Target, the PC4 (transcriptional coactivator p15) C-terminal domain-containing protein from Eubacteriales: MTDRNFEIKETLAVLPVQRPGGWQKELNLASWYGKEPVYDLREWNEDHSRMSKGITLTKDELSILRKKLQEVEL

Starting minibinder: NSEIERFLKVADEVQEGLEKIAEKSDDPDTLEIAFMFAQLIEDVKEAIEEGNKEEQREILSELIEDASELAKISKEAAEKLQELIELLRKL

Folding the sequences together gives this model.
């Protein structure tokens, strides 16, 4: 049932700040249940066999975030 | 054992409900919730098959903690999940 239910279409960014167990944060373009792809920010283990809880963004939401981050001093 | 068989029957019912939710929805938040609960149920089935009591208890705790998220997308599924939780407590 769940084996066809999540697919990474493209990895847009890997944030290489390592965590215990080799987990890294990734921003992926991904599809839940074969639906329209969305942008997905969550942690993955090294072989992508395990995922954390995360946040899904639409294209419009990610576009807004991109514009706002240009205004932020890091 | 009949308790495991009862658990598996209810687990299948919850998973069927989650599939119907995912089939009908295009909302990514709804789809993520359905996916995560379907995954938890598959994981606990595997833990039961392996006799892994520690994993069973960890997943039970996560089901309880997250149950309100399922209620946001389906009251019927959340009610069935409560039945599954009670059966899992007995295992």
């Amino acid at each position: 049932m769940t084996d066809r239910n999540f697919e990474i279409k493209e990895t847009l960014a890997v944030l290489p700040v390592q965590r215990p167990g080799g987990w890294q944060k990734e921003l992926n373009l991904a599809s839940w249940y074969g639906k329209e792809p969305v942008y997905d920010l969550r942690e993955w283990n090294e072989d992508h066999s395990r995922m954390s809880k995360g946040i899904t963004l639409t294209k419009d939401e990610l576009s807004i975030l991109r514009k706002k981050l240009q205004e932020v001093e890091l | 054992n009949s308790e495991i068989e009862r658990f598996l029957k209810v687990a299948d019912e919850v998973q069927e409900g989650l599939e119907k939710i995912a089939e009908k929805s295009d909302d990514p938040d709804t789809l993520e919730i359905a996916f995560m609960f379907a995954q938890l149920i598959e994981d606990v089935k595997e833990a039961i098959e392996e006799g892994n009591k520690e994993e069973q208890r960890e997943i039970l705790s996560e089901l309880i903690e997250d149950a309100s998220e399922l209620a946001k997308i389906s009251k019927e599924a959340a009610e069935k999940l409560q039945e599954l939780i009670e059966l899992l407590r007995k295992l």

The site combined the target's strand residues Phe6, Trp32 and Arg42 with loops carrying Tyr33, Lys35, Met51 and Lys53. The binder met it mainly through helix 2, with help from helices 1 and 3. All structures and effects here were computed, and none was confirmed by experiment.

The first mutant, Met36Leu, changed a helix 2 residue resting on target Met51. Its predicted hold was firmer, and it became the current lead. Leucine kept that contact, while binder Glu32 gained a hydrogen bond to the backbone of target Gly54. A less flexible hydrophobic side chain may have settled more readily here.

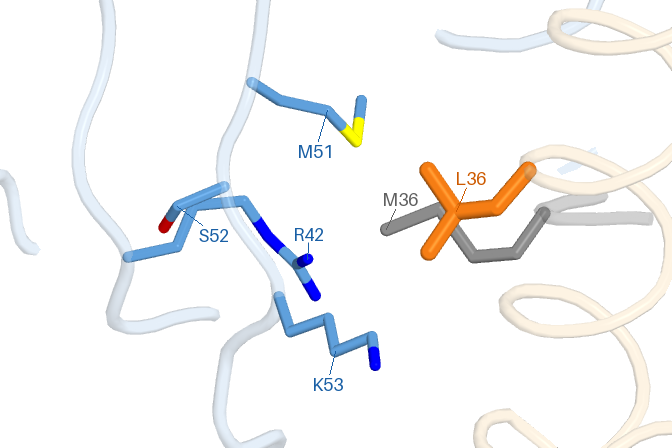
Met36Leu near target Met51 and Lys53, with the old side chain gray, the new one orange and target residues blue. These views use one predicted model apiece and draw its polar contacts as dashes; some don't hold up in repeat predictions, and the text doesn't count them.

In Gln15Ile/Phe35Tyr/Glu42Asp, only the central Phe35 had made steady contacts, including target Phe6, Trp32, Tyr33 and Met51. The modelled interface bound better, and all three mutations were carried forward. Tyr35 kept those core contacts and reached target Arg4, Asp42 formed a salt bridge with that arginine, and Ile15 made no lasting contact. Engaging Arg4 plausibly helped, though no mutation could be credited alone.

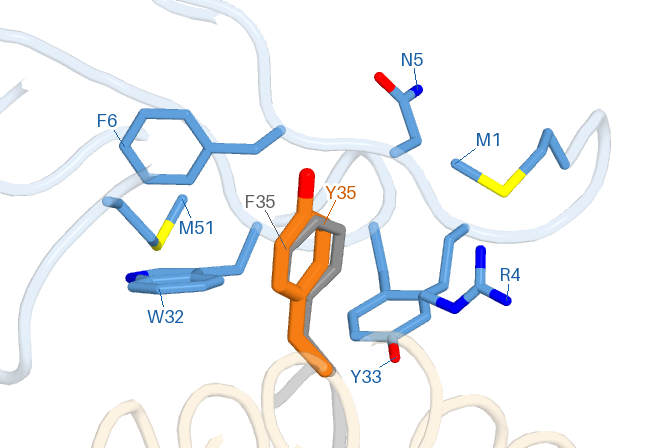
Phe35Tyr among target Arg4, Phe6, Trp32, Tyr33 and Met51.

Leu31Arg/Gln39His replaced a leucine nestled against target Trp32, Tyr33 and Lys35, and a glutamine grazing target Arg4 and Arg50. The pair appeared to compromise predicted binding severely. No reliable bound arrangement emerged, so contacts offered no explanation, although arginine would seem ill suited to an aromatic patch beside a lysine.

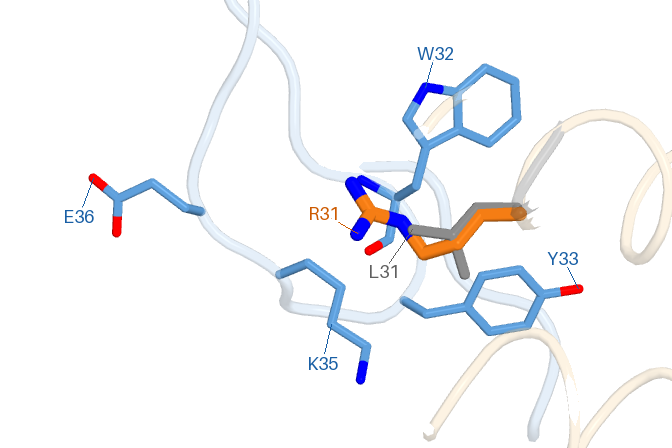
Leu31Arg laid onto the earlier design's pose, beside target Trp32, Tyr33 and Lys35.

Leu36Phe enlarged a side chain that now lay against target Met51 and Lys53. The mutant was expected to bind about as tightly as the current lead, which stayed. The ring added target Ser52 and binder Glu19 found new partners, but binder Leu31 lost target Trp32 and the Gly54 hydrogen bond disappeared. Gains and losses may have cancelled.

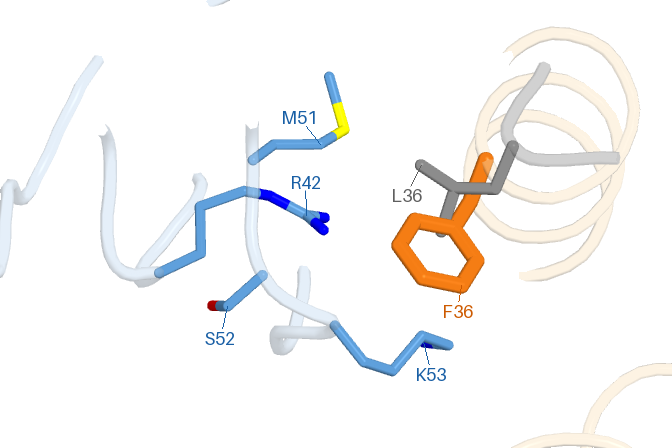
Leu36Phe beside target Met51, Ser52 and Lys53.

Asp26Pro/Asp66Tyr replaced a loop aspartate paired with target Lys35 and a helix 3 aspartate paired with target Lys53. The prediction was worse binding. Pro26 made no steady contact, and Tyr66 lay against Lys53 without a charge to offer. Packing probably could not repay the lost salt bridges.

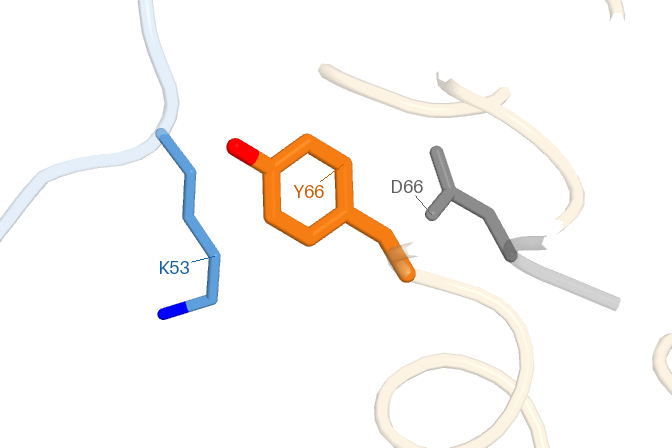
Asp66Tyr beside target Lys53.

Leu31Ile/Tyr35Phe/Ala38Asp changed the two residues covering target Trp32 and Tyr33, plus an alanine touching target Arg4. Predicted affinity was badly compromised. Ile31 kept the same partners, but Phe35 lost Arg4 and its backbone hydrogen bond to Tyr33, while Asp38 only brushed target Asn5. Binder Asp42 also lost its salt bridge, so the new acid may have displaced Arg4 instead of attracting it.

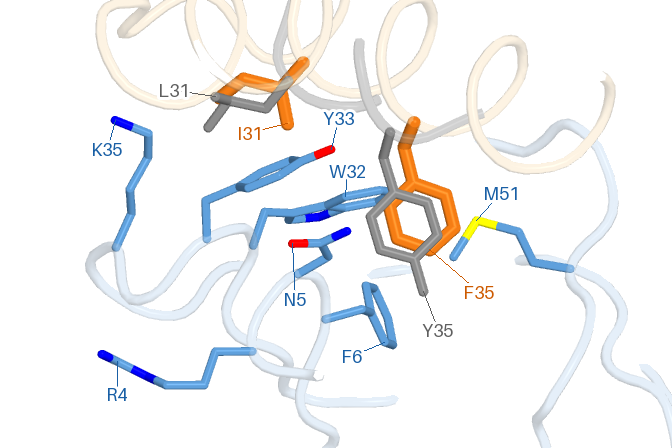
Tyr35Phe and Leu31Ile near target Phe6, Trp32, Tyr33 and Lys35.

Glu23Val/Asp26Ser/Asp42Glu altered a helix 1 residue whose backbone bonded to target Lys35, along with the aspartates paired with target Lys35 and Arg4. Its modelled hold was looser than the current lead's. Val23 preserved the backbone bond, but neither Ser26 nor Glu42 kept a salt bridge. Glutamate had not engaged Arg4 in the starting design either, suggesting that length mattered as well as charge.

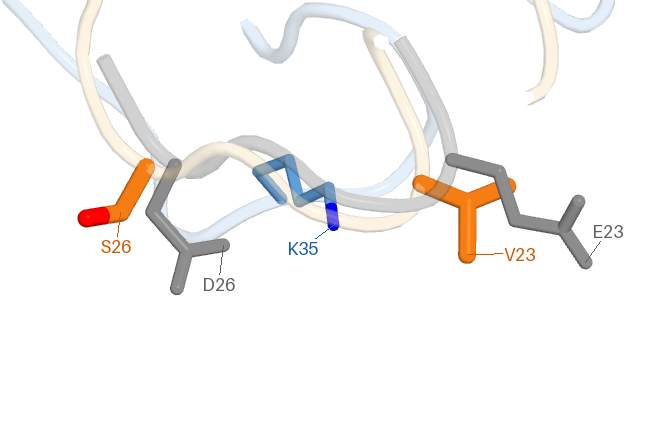
Glu23Val and Asp26Ser beside target Lys35.

Glu19Val/Ala22Val changed two helix 1 residues: a glutamate close to the like-charged target Asp3, and an alanine touching target Tyr33 and bonded through its backbone to target Lys35. The computed interface bound worse. Val19 met target Met1 and Val22 kept its partners, but binder Glu23 lost its bond to Lys35. Small shifts in packing may have outweighed any relief from charge repulsion.

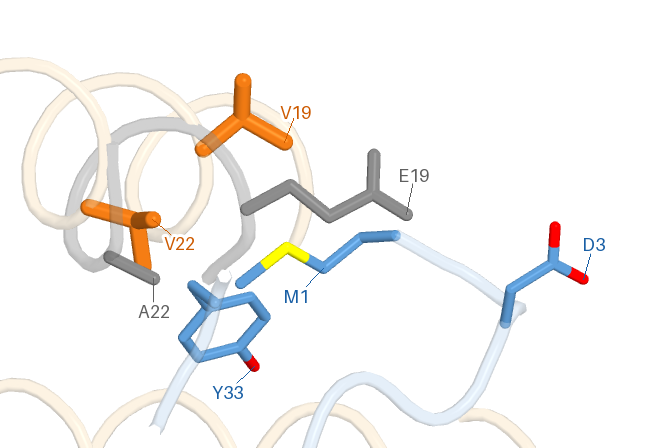
Ala22Val and Glu19Val near target Met1, Asp3 and Tyr33.

Leu36Met/Ala38His/Gln39Asn changed helix 2 where Leu36 met target Met51 and Lys53, Ala38 met target Arg4, and Gln39 made only glancing contacts. Predicted binding fell sharply. Met36 retained only Met51, the other new residues scarcely reached the target, and binder Asp42 lost Arg4. As with aspartate, a larger residue at 38 may have crowded the arginine, though methionine had already been the poorer option at 36.

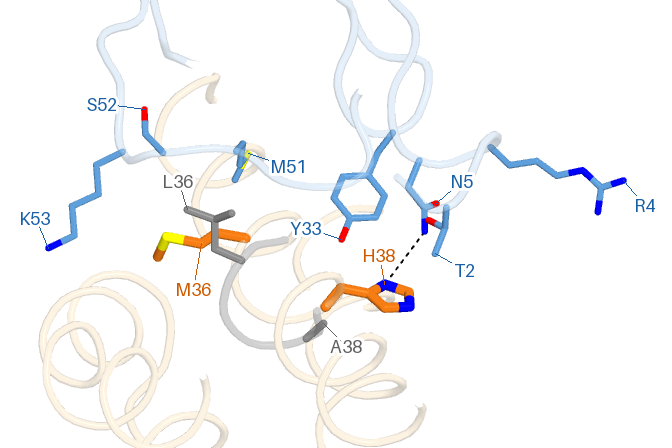
Leu36Met and Ala38His near target Arg4, Tyr33, Met51 and Lys53.

Glu19Ile/Glu32Met/Asp42Gly removed three acids. Glu19 had neighbored target Asp3, Glu32 had engaged target Trp32, Arg42 and Gly54, and Asp42 had held target Arg4. The mutant was expected to bind far more weakly. Ile19 and Gly42 had no steady partners, and Met32 only skimmed the surface. Losing the salt bridges to both arginines was the likeliest cause.

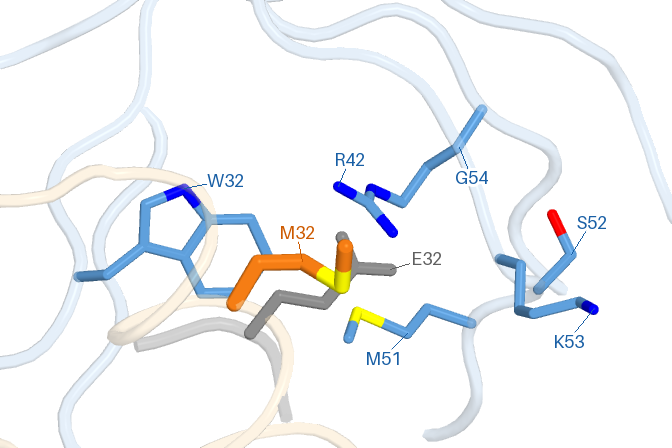
Glu32Met near target Trp32, Arg42 and Gly54.

Glu19Arg/Leu36Met/Gln39Asp replaced the glutamate by target Asp3, the leucine on target Met51 and Lys53, and the glutamine near target Arg4 and Arg50. Much worse binding was predicted. Arg19 found no partner, Met36 again lost Lys53, and Asp39 sat near Asp3 instead of pairing with an arginine. That repulsion may have added to the poorer packing.

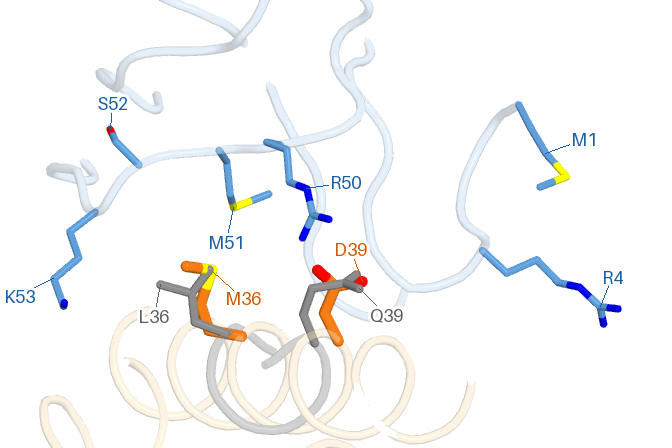
Leu36Met and Gln39Asp near target Arg4, Arg50, Met51 and Lys53.

Glu23Asp shortened a residue that reached target Lys35 through its backbone. Predicted affinity was essentially unaltered, and the current lead stayed. The hydrogen bond survived, as one would expect of a contact that did not use the side chain.

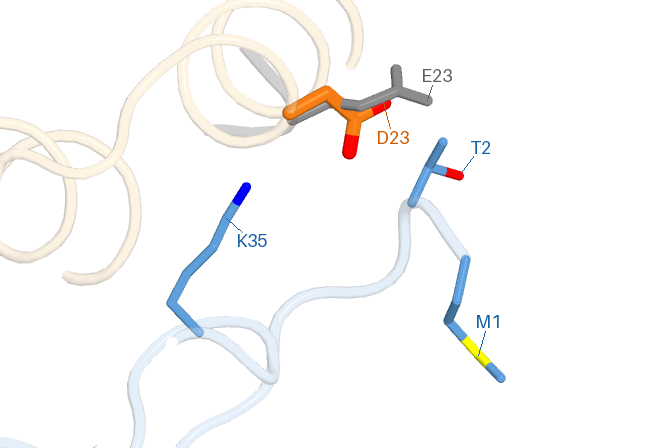
Glu23Asp near target Lys35.

Glu23Lys/Gln39Phe/Ala67Lys changed that same residue, the glutamine by the target's arginines, and a helix 3 alanine with no steady contact. The predicted hold was far looser. Lys23 kept the backbone bond and Phe39 lay on target Arg50, but binder Tyr35 lost target Arg4 and binder Glu32 lost target Gly54. Added positive charge may have suited this basic site poorly, or the ring may have shifted helix 2.

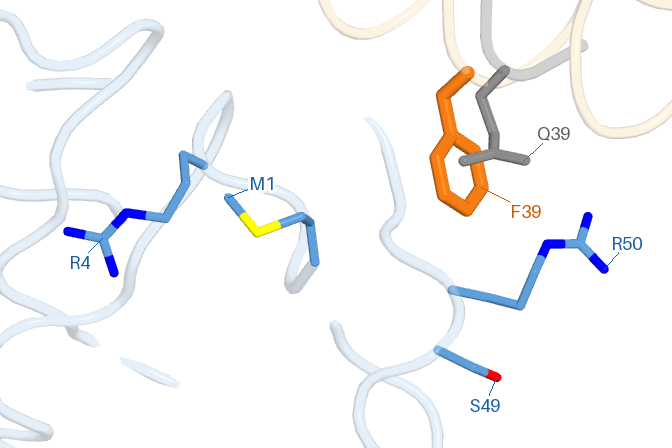
Gln39Phe near target Arg4 and Arg50.

Ala38Gly/Lys45Asp changed the alanine against target Arg4 and a helix 2 lysine without a steady partner. The modelled interface bound better, and this mutant became the current lead. Gly38 scarcely touched Arg4 and Asp45 made no lasting contact, but binder Glu16, Glu19 and Gln39 gained packing on target Met1, Thr2 and Arg50, respectively. Extra room for the target's N-terminus, a more negative binder surface, or both could have helped.

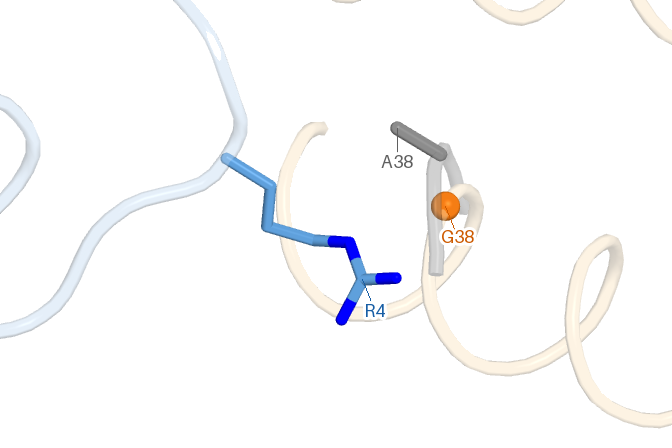
Ala38Gly beside target Arg4.

In Ala22Val/Asn52Asp/Ile73Val, only Ala22 had been in steady contact, with target Tyr33 and Lys35. The mutations appeared neutral for predicted binding and were not kept. Val22 retained its partners, and the other two stayed off the interface. Binder Glu23 again lost its bond to Lys35, which new packing elsewhere, including binder Ile15 on target Thr2, may have offset.

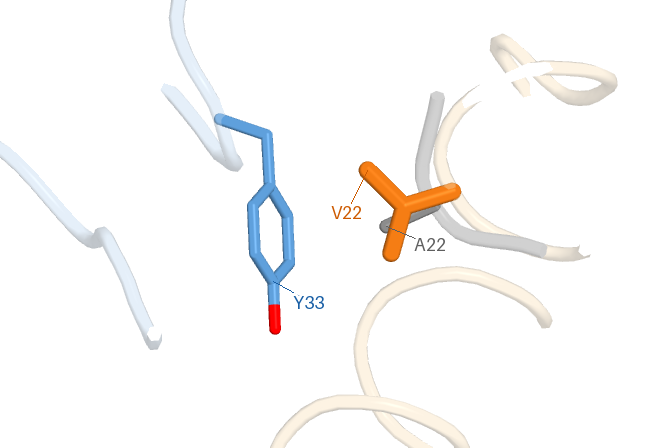
Ala22Val beside target Tyr33.

Ala34Val/Leu87Ala changed a helix 2 alanine at the fringe of target Tyr33 and a helix 4 leucine off the interface. The mutant was expected to bind more weakly than the current lead. Val34 gained nothing, and helix 1 lost its packing on target Met1 and Thr2. Trimming Leu87 might have loosened the binder's fold, but the contacts did not establish a cause.

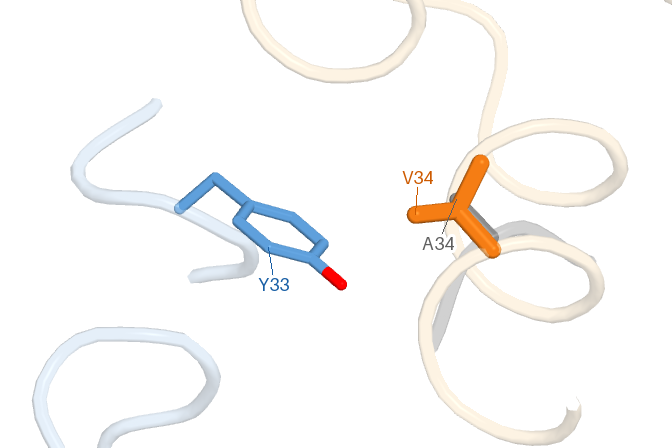
Ala34Val beside target Tyr33.

Asp42Thr replaced only the aspartate paired with target Arg4. The prediction was much worse binding. Neutral Thr42 made no steady contact, and helix 1 also lost target Met1 and Thr2. This isolated mutation suggested that the salt bridge helped anchor the target's whole N-terminal segment.

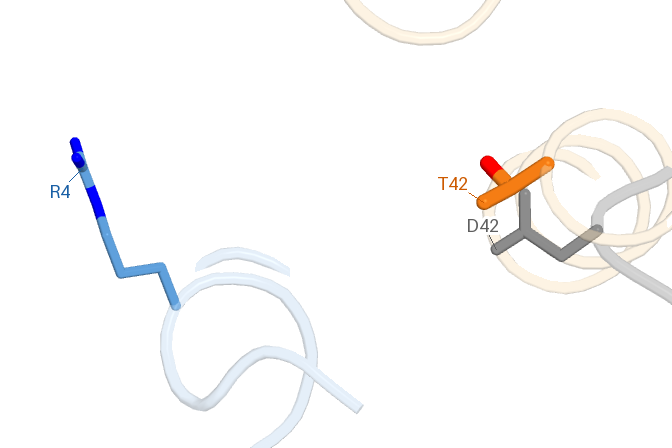
Asp42Thr beside target Arg4.

The best design overall was Gln15Ile/Phe35Tyr/Met36Leu/Ala38Gly/Glu42Asp/Lys45Asp, with a confidently modelled interface and far better predicted binding than the start: NSEIERFLKVADEVIEGLEKIAEKSDDPDTLEIAYLFGQLIDDVDEAIEEGNKEEQREILSELIEDASELAKISKEAAEKLQELIELLRKL

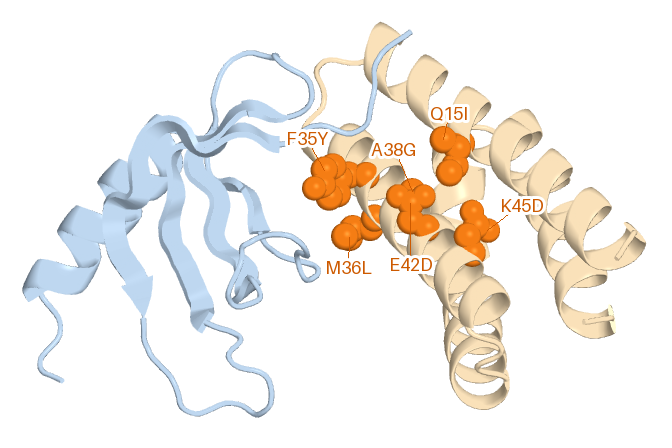
The whole final complex, with the target pale blue, the binder pale orange and side chains that differ from the start as orange spheres.

The predictions favored a hydrophobic center ringed by acids. On the binder, Leu31 and an aromatic residue at 35, tyrosine in the best design, covered target Trp32 and Tyr33. At 36, against target Met51, leucine did better than methionine, and phenylalanine added nothing. Among the acids, the clearest case was Asp42 facing target Arg4, which glutamate, glycine and threonine all failed to engage. Binder Glu32, Asp26 and Asp66 paired with target Arg42, Lys35 and Lys53, respectively, and seemed worth keeping, although they were changed only in combinations. Binder Asp43, never varied, paired with target Arg50.

The predictions also favored glycine or alanine at binder position 38 and glutamine at 39, while position 23 tolerated either acid. The changes to avoid, judged mostly from combined mutations, were removing the salt-bridging acids, adding bulk at 38, and bringing more positive charge to a site already rich in arginine and lysine.